# Shaping a nanobody against a bacterial PDZ domain-containing protein

A leucine forms the very tip of the target chain, and several side chains of the starting nanobody gather around it. The target is a PDZ domain-containing protein from Pseudomonadota, possibly just one domain of it.

Target: MSGSGGGGGGGGGAADWDISCDTLVIETQLTSPNAAVIAGIQVNDVLPVESRQMNGMTVVVVVHNGQVAGGLAAPQLQRLRECMNAGTDYEAKVLSKSNGQVRVSVRPVSL

Starting nanobody: QVQLQESGGGLVQAGGSLRLSCAASGSISSFAYMGWYRQAPGKQREFVAISRARVTKYAGSVKGRFTISRDNAKNTVYLQMNSLEPEDTAVYYCNVKILTTDYWGQGTQVTVSA

Backbone model:
Amino acid sequence: MSGSGGGGGGGGGAADWDISCDTLVIETQLTSPNAAVIAGIQVNDVLPVESRQMNGMTVVVVVHNGQVAGGLAAPQLQRLRECMNAGTDYEAKVLSKSNGQVRVSVRPVSL
Amino acid sequence: QVQLQESGGGLVQAGGSLRLSCAASGSISSFAYMGWYRQAPGKQREFVAISRARVTKYAGSVKGRFTISRDNAKNTVYLQMNSLEPEDTAVYYCNVKILTTDYWGQGTQVTVSA
């Protein structure tokens, strides 16, 4: 079987390897934000990302002072859950807070 | 305000082990920095170990001998010190950093005799 085309191609960008949990970054808005909890949150705050059981479902949430501030929904959510189950801890940095909405950048915890 | 209470210091012979504990008052985020520093007589305070979530880091001089761990449910951080040497003699301080604020314990003396 003969084929044409060879391809060299090096793209910069996301790595495709089993430690991609270390590079997973998700920018998204909190779902169902809790107004009382987010009142105590400021831009640049860094908050834990946790798995919680709610109504028989595992959901991924952002937590402030032990309370759920809101949930995470993104195309990468299943990958995020896999990485968390594999032992990677994630944090959410608050990018903006306006009109009861909170936007975050989710990334692996570092020192 | 966070208050820190250290325990577990004392006198031990070289090669021995000690376990330090530091309990924090109130609830501390698992994402707060909790760690240990030490200060030998006549020296500046130096970093020993730090933990944030499940990520840890150690000073080179203690790596492999000391292990930091934390129990977030109890708001407590531990320092297991094995293979102690006389050079480990110091006052050991617990540290918690929340946002921009550092909290320090009063320190516990560790003395390692030859």
């Amino acid at each position: 079987m003969s084929g044409s085309g060879g391809g060299g191609g090096g793209g910069g960008g996301a790595a495709d390897w089993d430690i991609s949990c270390d590079t997973l970054v998700i920018e998204t808005q909190l779902t169902s934000p809790n107004a009382a909890v987010i009142a105590g949150i400021q831009v640049n705050d860094v908050l834990p990302v946790e798995s919680r059981q709610m109504n028989g479902m595992t959901v991924v949430v952002v937590v402030h002072n032990g309370q759920v501030a809101g949930g995470l929904a993104a195309p990468q959510l299943q990958r995020l859950r896999e990485c968390m189950n594999a032992g990677t801890d994630y944090e959410a940095k608050v990018l903006s807070k306006s009109n009861g909405q909170v936007r975050v950048s989710v990334r692996p915890v570092s020192l | 305000q966070v208050q820190l209470q250290e325990s577990g210091g004392g006198l031990v012979q070289a090669g021995g082990s000690l376990r330090l504990s530091c309990a924090a008052s109130g609830s501390i985020s698992s994402f707060a920095y909790m760690g240990w520093y030490r200060q030998a007589p006549g020296k500046q305070r130096e970093f020993v170990a730090i933990s944030r979530a499940r990520v840890t880091k150690y000073a080179g001089s203690v790596k492999g001998r000391f292990t930091i761990s934390r129990d977030n449910a109890k708001n407590t951080v531990y320092l297991q010190m094995n293979s102690l040497e006389p050079e480990d003699t110091a006052v050991y301080y617990c540290n918690v950093k929340i946002l921009t604020t550092d909290y320090w314990g009063q320190g516990t003396q560790v003395t390692v005799s030859a």

Every structure here, and every verdict on whether binding rises, falls or holds, is computed rather than measured. Numbering runs sequentially along each chain, not by an antibody scheme.

The nanobody initially uses its CDR1 and CDR2 loops to cover the target's tail (Val109 to Leu111), Pro48, and the stretch from Gly87 to Glu91. Each candidate is compared with the template, the best design so far. Swapped residues always belong to the binder.

## I50R

Ile50, in CDR2, rests against the target's Leu111. What happens to predicted binding with I50R is that it goes down. The candidate has no reliable pose, perhaps because a long, charged side chain suits the greasy leucine poorly.

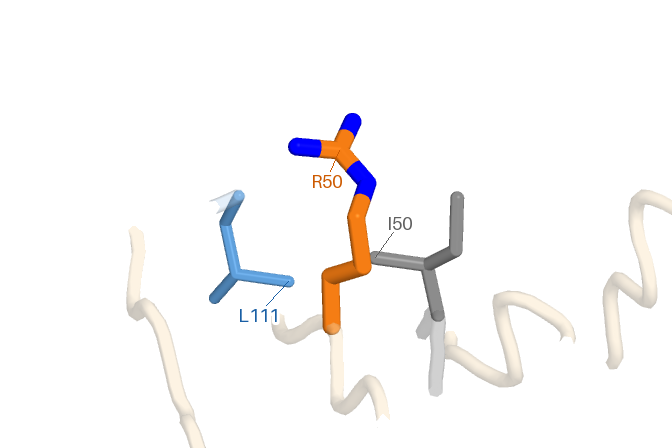
I50R beside the target's Leu111, with the old side chain gray, the new one orange and target residues blue. Dashes in these pictures mark polar contacts in a single prediction; a bond that most other predictions lack is treated as absent in the text.

## L99Q

Leu99, in CDR3, has no lasting contact with the target. The L99Q variant is predicted to bind about equally, and the template stays. Glutamine finds no partner either, so polarity alone seems to offer little here.

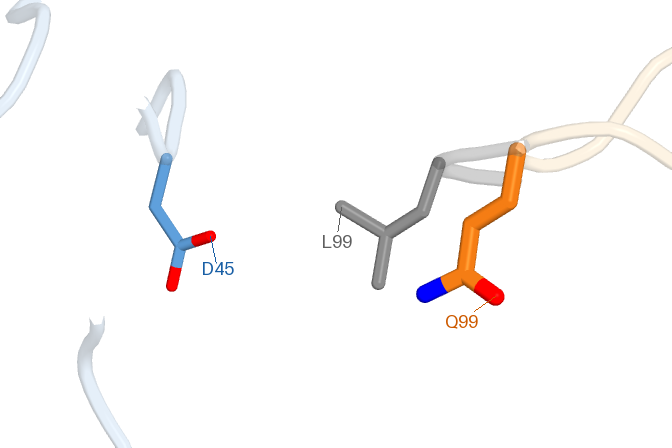
L99Q with the target's Asp45.

## S29F + Y33P + I50T + A53V

In CDR1, Ser29 grazes the target's Pro48 and Tyr33 leans on Leu111. Ile50 also meets Leu111, while Ala53 lies against Asp89 and Val109. The predicted direction for binding is downward. No dependable pose emerges; proline may distort the backbone and threonine offers less nonpolar surface, but the effects cannot be separated.

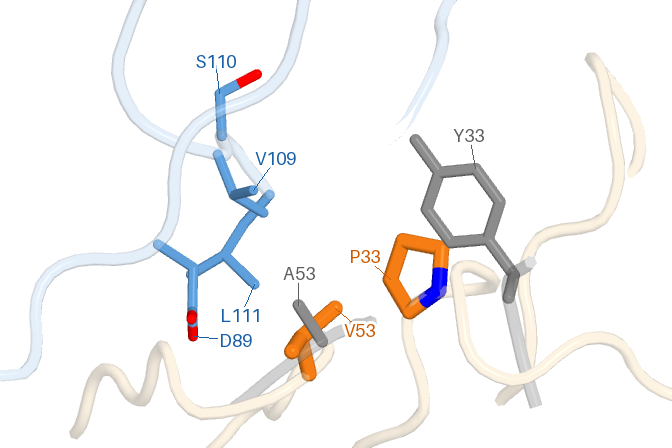
A53V and Y33P with the target's Asp89, Val109, Ser110 and Leu111.

## Y33T + L99R

Tyr33 touches the target's Leu111, and Leu99 has no steady partner. If you make Y33T + L99R, predicted binding goes up, and this becomes the template.

Thr33 gives up steady contact with Leu111, while the binder's Lys57 now packs there. Arg99 reaches a fresh patch of target, forming a salt bridge with Asp45, hydrogen-bonding to the Gly40 backbone and lying against Gln42. Arginine has length and charge that glutamine lacks, a plausible explanation, though Thr33 may contribute.

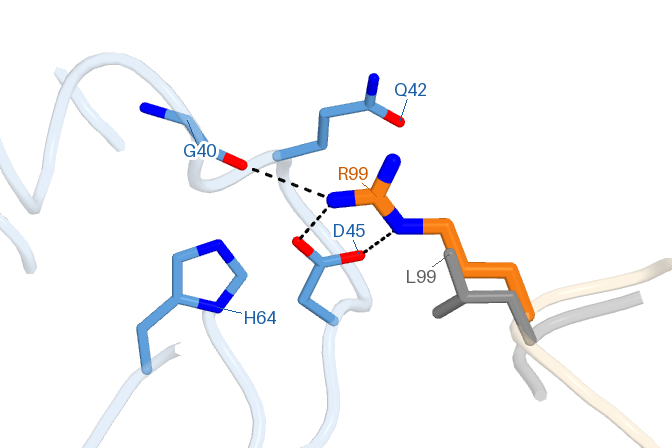
L99R with the target's Gly40, Gln42, Asp45 and His64.

## V55T + T56I + K57P + R99S

In CDR2, Val55 covers the target's Val109 and Leu111, Thr56 brushes Leu111, and Lys57 packs against it. Arg99 holds the Asp45 patch. Introduce these swaps and you get a large decline in predicted binding. The pose is uncertain, possibly because two separate parts of the interface are disturbed at once.

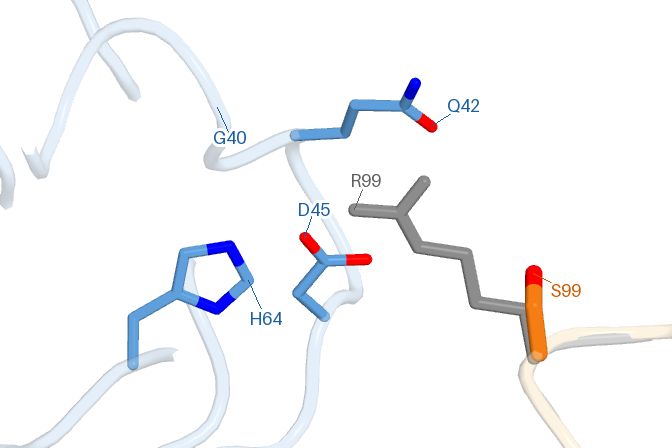
R99S, laid onto the template's pose, with the target's Gly40, Gln42, Asp45 and His64.

## R54Y + V55Y

Arg54, in CDR2, lies against the target's Gly87 and holds Asp89 through a salt bridge and a backbone hydrogen bond. Val55 sits on Val109 and Leu111. With R54Y + V55Y, predicted binding drops sharply. No convincing pose is found. Tyrosine cannot supply the charge at 54 and may be too bulky at 55.

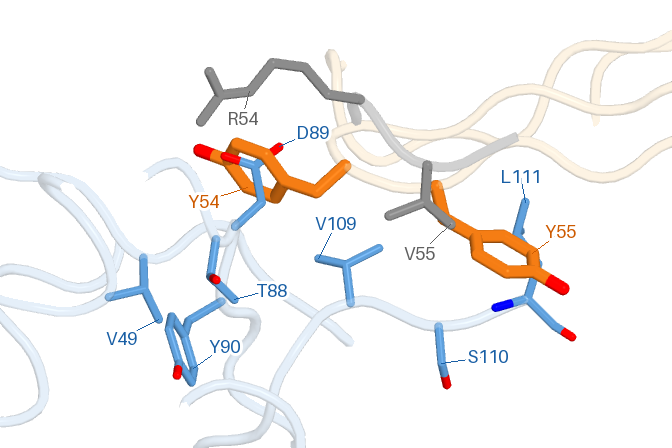
R54Y and V55Y, laid onto the template's pose, near the target's Asp89, Val109 and Leu111.

## V55L + R99G

Val55 contacts the target's Val109 and Leu111, and Arg99 engages Gly40, Gln42 and Asp45. The V55L + R99G variant is expected to bind worse. Leu55 keeps valine's partners and adds Ser110, but Lys57 slips off Leu111 and Gly99 makes no steady contact. Losing the salt bridge is a likely cost, and leucine may share the blame.

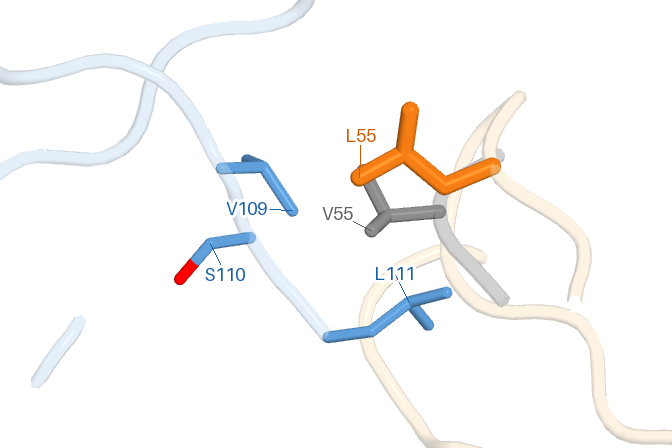
V55L with the target's Val109, Ser110 and Leu111.

## F31K + S51T + R52E + R99W

Phe31, in CDR1, nestles among the target's Pro48, Tyr90, Glu91 and Val109. Ser51 skims Leu111. Arg52 pairs with Glu91, rests on Val109 and hydrogen-bonds to the Ser110 backbone, while Arg99 pairs with Asp45.

Predicted binding heads steeply downward, and the model cannot place the binder with confidence. Glu52 would face a like charge on Glu91, and the aromatic ring at 31 and the charge at 99 vanish too.

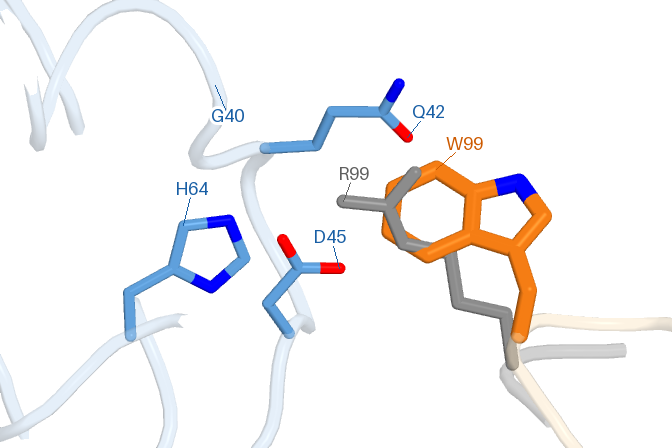
R99W, laid onto the template's pose, with the target's Gly40, Gln42, Asp45 and His64.

## R99S

Arg99 bridges to the target's Asp45 and also meets Gly40 and Gln42. If you make R99S alone, predicted binding goes down. Serine reaches none of these steadily, and Lys57 leaves Leu111 as Arg52 picks it up. This single swap isolates the value of Arg99, which probably lies in carrying a positive charge out to Asp45.

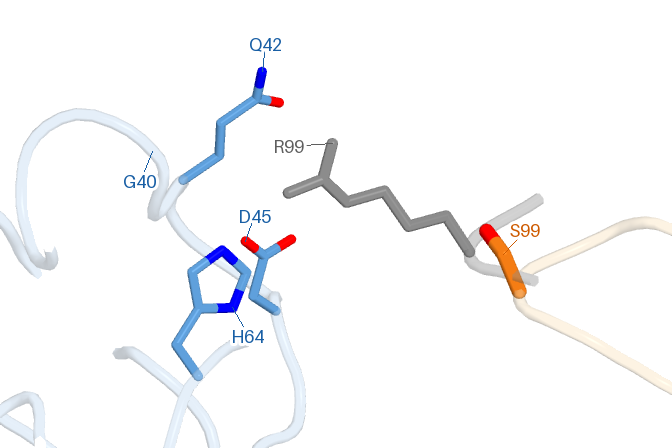
R99S with the target's Gly40, Gln42, Asp45 and His64.

## S51T + R52G + R54Y + R99W

Ser51 only grazes the target's Leu111, while Arg52, Arg54 and Arg99 pair with Glu91, Asp89 and Asp45, respectively. Introduce this set and the prediction is a large decline in binding. No trustworthy pose remains, plausibly because each of those acidic residues loses its counter-charge.

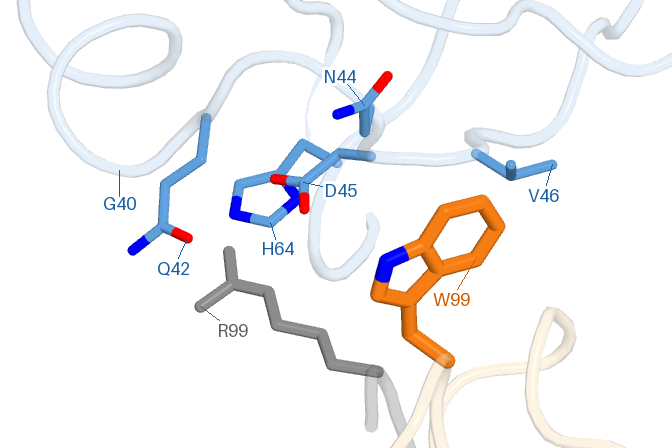
R99W, laid onto the template's pose, near the target's Gly40, Gln42, Asn44, Asp45, Val46 and His64.

## R54F + T56R

Arg54 sits against the target's Gly87 and Asp89, and Thr56 lightly touches Leu111. What happens with R54F + T56R is that predicted binding falls a long way. The pose is unresolved. The binder's net charge is unchanged, which suggests that where an arginine sits matters, although Arg56 could do harm of its own.

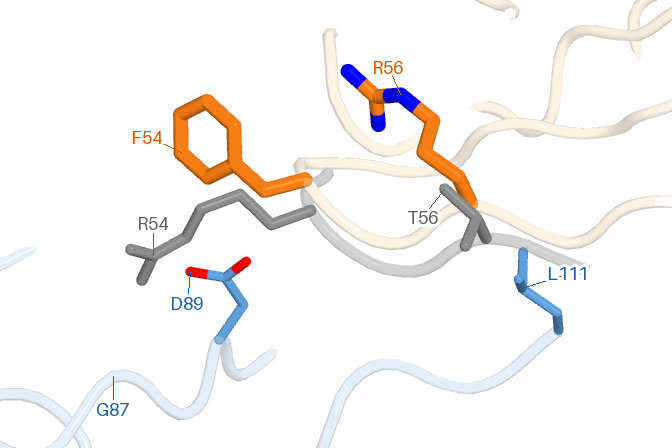
R54F and T56R with the target's Gly87, Asp89 and Leu111.

## A32H

Ala32, in CDR1, makes no steady contact with the target. The A32H variant is predicted to bind better and becomes the template. His32 has no lasting contact either, though Arg52 now also packs on the target's Leu111. Histidine may influence the loop's shape, but the contacts do not really explain the gain.

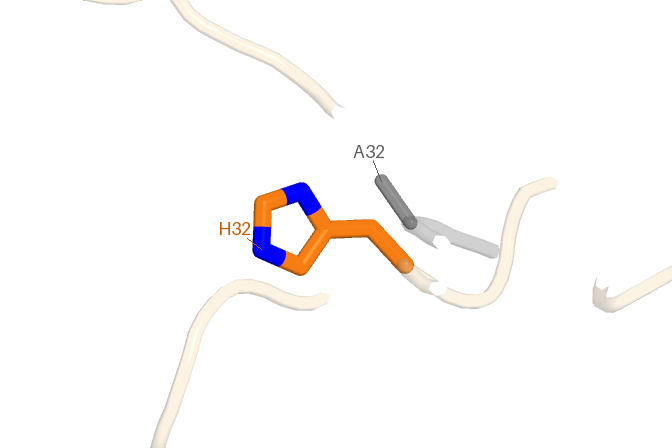
A32H, with no target residue close enough to be drawn.

## S51W

Ser51 just brushes the target's Leu111. For S51W, the computed direction of binding is sharply downward. Trp51 gains no steady contact, and others lose theirs: Phe31 with the target's Val109, Ala53 with Asp89, and Arg54 its hydrogen bond to the Gly87 backbone. The large ring probably pushes the surrounding loops out of position.

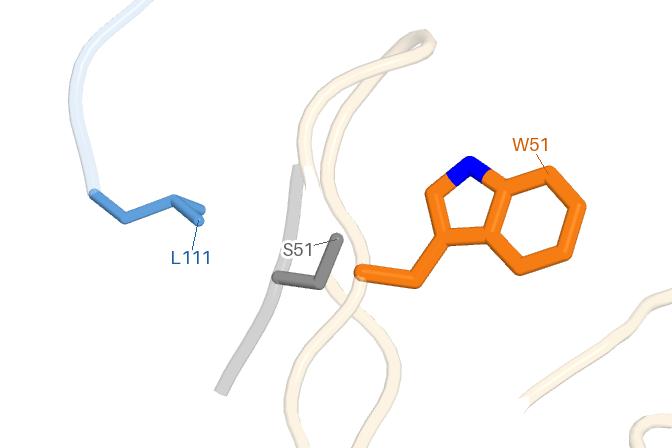
S51W with the target's Leu111.

## F31M + I50F + R52S + V55I

Phe31 touches the target's Pro48, Glu91 and Val109. Ile50, Arg52 and Val55 all lie on its tail, with Arg52 also bridging to Glu91. If you make these swaps, predicted binding goes far down. The model offers no firm pose. Most of the changes preserve nonpolar character, but they alter shape, and Ser52 cannot form the salt bridge.

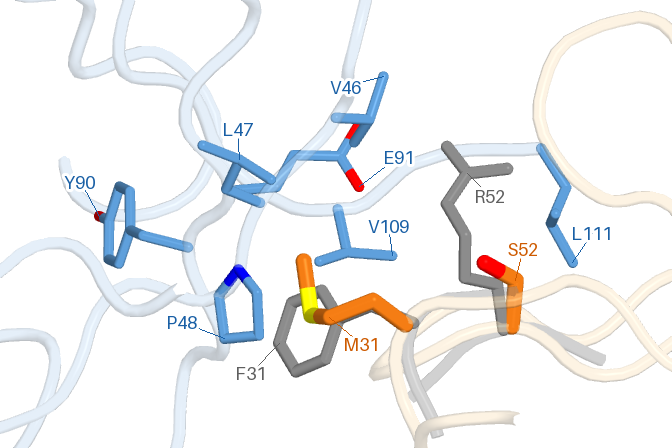
R52S and F31M, laid onto the template's pose, near the target's Pro48, Tyr90, Glu91, Val109 and Leu111.

## V55L + T56I

Val55 rests on the target's Val109 and Leu111, and Thr56 skims Leu111. Introduce V55L + T56I and you get a large decline in expected binding.

Leu55 again adds Ser110, Ile56 still only skims, and Arg99 packs more closely on Asp45. However, Arg52 and Lys57 come off Leu111, and Arg54 loses its backbone hydrogen bond to Asp89. The added bulk may unseat CDR2, so an extra contact at a swapped position can come at its neighbours' expense.

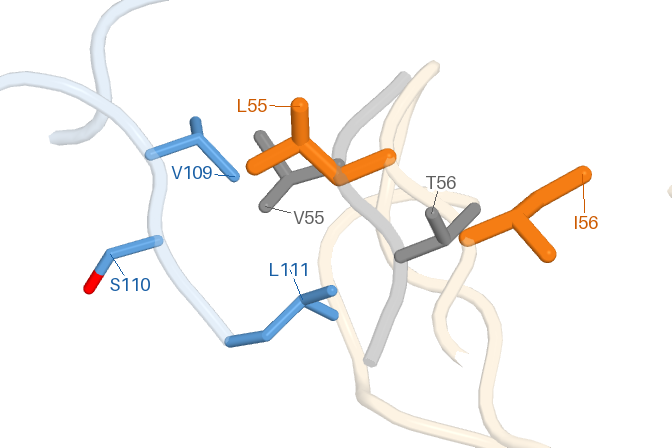
V55L and T56I with the target's Val109, Ser110 and Leu111.

## F31W + M34R + S51T + K97R

Phe31 meets the target's Pro48, Glu91 and Val109, and Ser51 grazes Leu111. Met34 in CDR1 and Lys97 in CDR3 have no steady partners. With these swaps, predicted binding goes up, making this the template.

Trp31 lies against Pro48, Tyr90 and Val109. Thr51 still grazes Leu111, while Arg34 and Arg97 make no lasting contact. Lys57 gains a hydrogen bond to the Leu111 backbone, and Ala53 leaves Val109. Tryptophan's broader ring may fit this nonpolar patch better, but no swap can be credited alone.

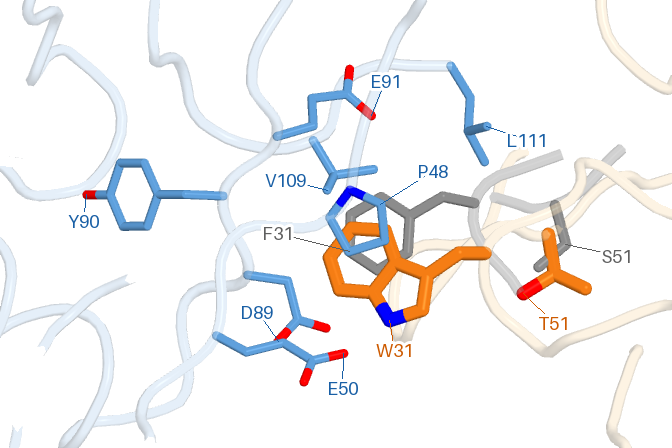
F31W and S51T near the target's Pro48, Tyr90, Glu91, Val109 and Leu111.

## W31I + T33L + A53Y + R54N

Trp31 covers the target's Pro48, Tyr90 and Val109, and Thr33 brushes Leu111. Ala53 touches Asp89, while Arg54 holds both Asp89 and Gly87. This variant is predicted to bind far worse. It has no credible pose, perhaps because it loses a ring and a salt bridge while crowding Asp89 with tyrosine.

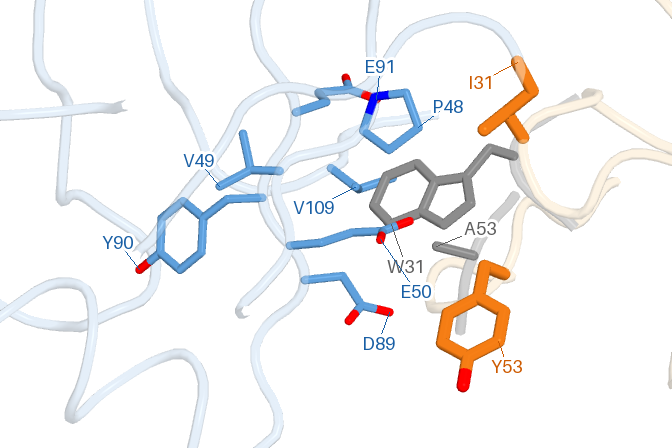
W31I and A53Y, laid onto the template's pose, near the target's Pro48, Asp89, Tyr90 and Val109.

## T33I + R54E

Thr33 lightly contacts the target's Leu111. Arg54 hydrogen-bonds to the Gly87 backbone and pairs with Asp89. The predicted trend in binding is steeply downward, with no settled pose. Repulsion between Glu54 and Asp89 is a likely cause, though Ile33 is not tested separately.

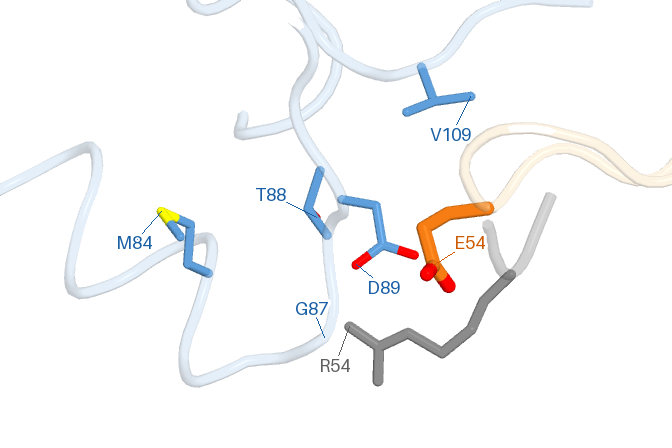
R54E, laid onto the template's pose, near the target's Gly87, Thr88 and Asp89.

## The resulting design

The best design carries F31W + A32H + Y33T + M34R + S51T + K97R + L99R. It is predicted to bind far better than the starting nanobody, with a confidently modelled interface.

Final nanobody: QVQLQESGGGLVQAGGSLRLSCAASGSISSWHTRGWYRQAPGKQREFVAITRARVTKYAGSVKGRFTISRDNAKNTVYLQMNSLEPEDTAVYYCNVRIRTTDYWGQGTQVTVSA

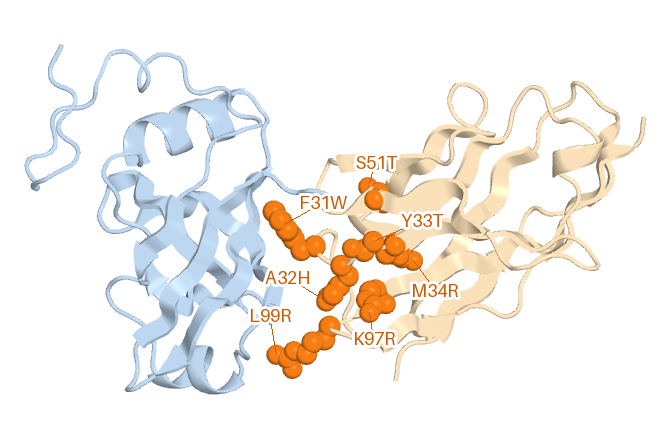
The final complex, with the target pale blue, the binder pale orange and side chains that differ from the start as orange spheres.

## What this target wants

The predictions favor arginines facing the target's acidic residues: binder Arg52 at Glu91, Arg54 at Asp89 and Arg99 at Asp45. Each also hydrogen-bonds to the target's backbone. The evidence is cleanest for Arg99, since the others are only replaced alongside further swaps.

They also favor an aromatic ring at binder position 31, over the target's Pro48, Tyr90 and Val109. The target's tail suits compact nonpolar side chains, Ile50 and Val55, with Lys57 reaching the Leu111 backbone. Positions 51 and 53 appear to need small residues, and His32 helps for reasons that remain unclear.

The predictions argue against arginine at 50, tryptophan at 51, extra bulk at 55 and 56, and neutral or acidic replacements for the salt-bridging arginines.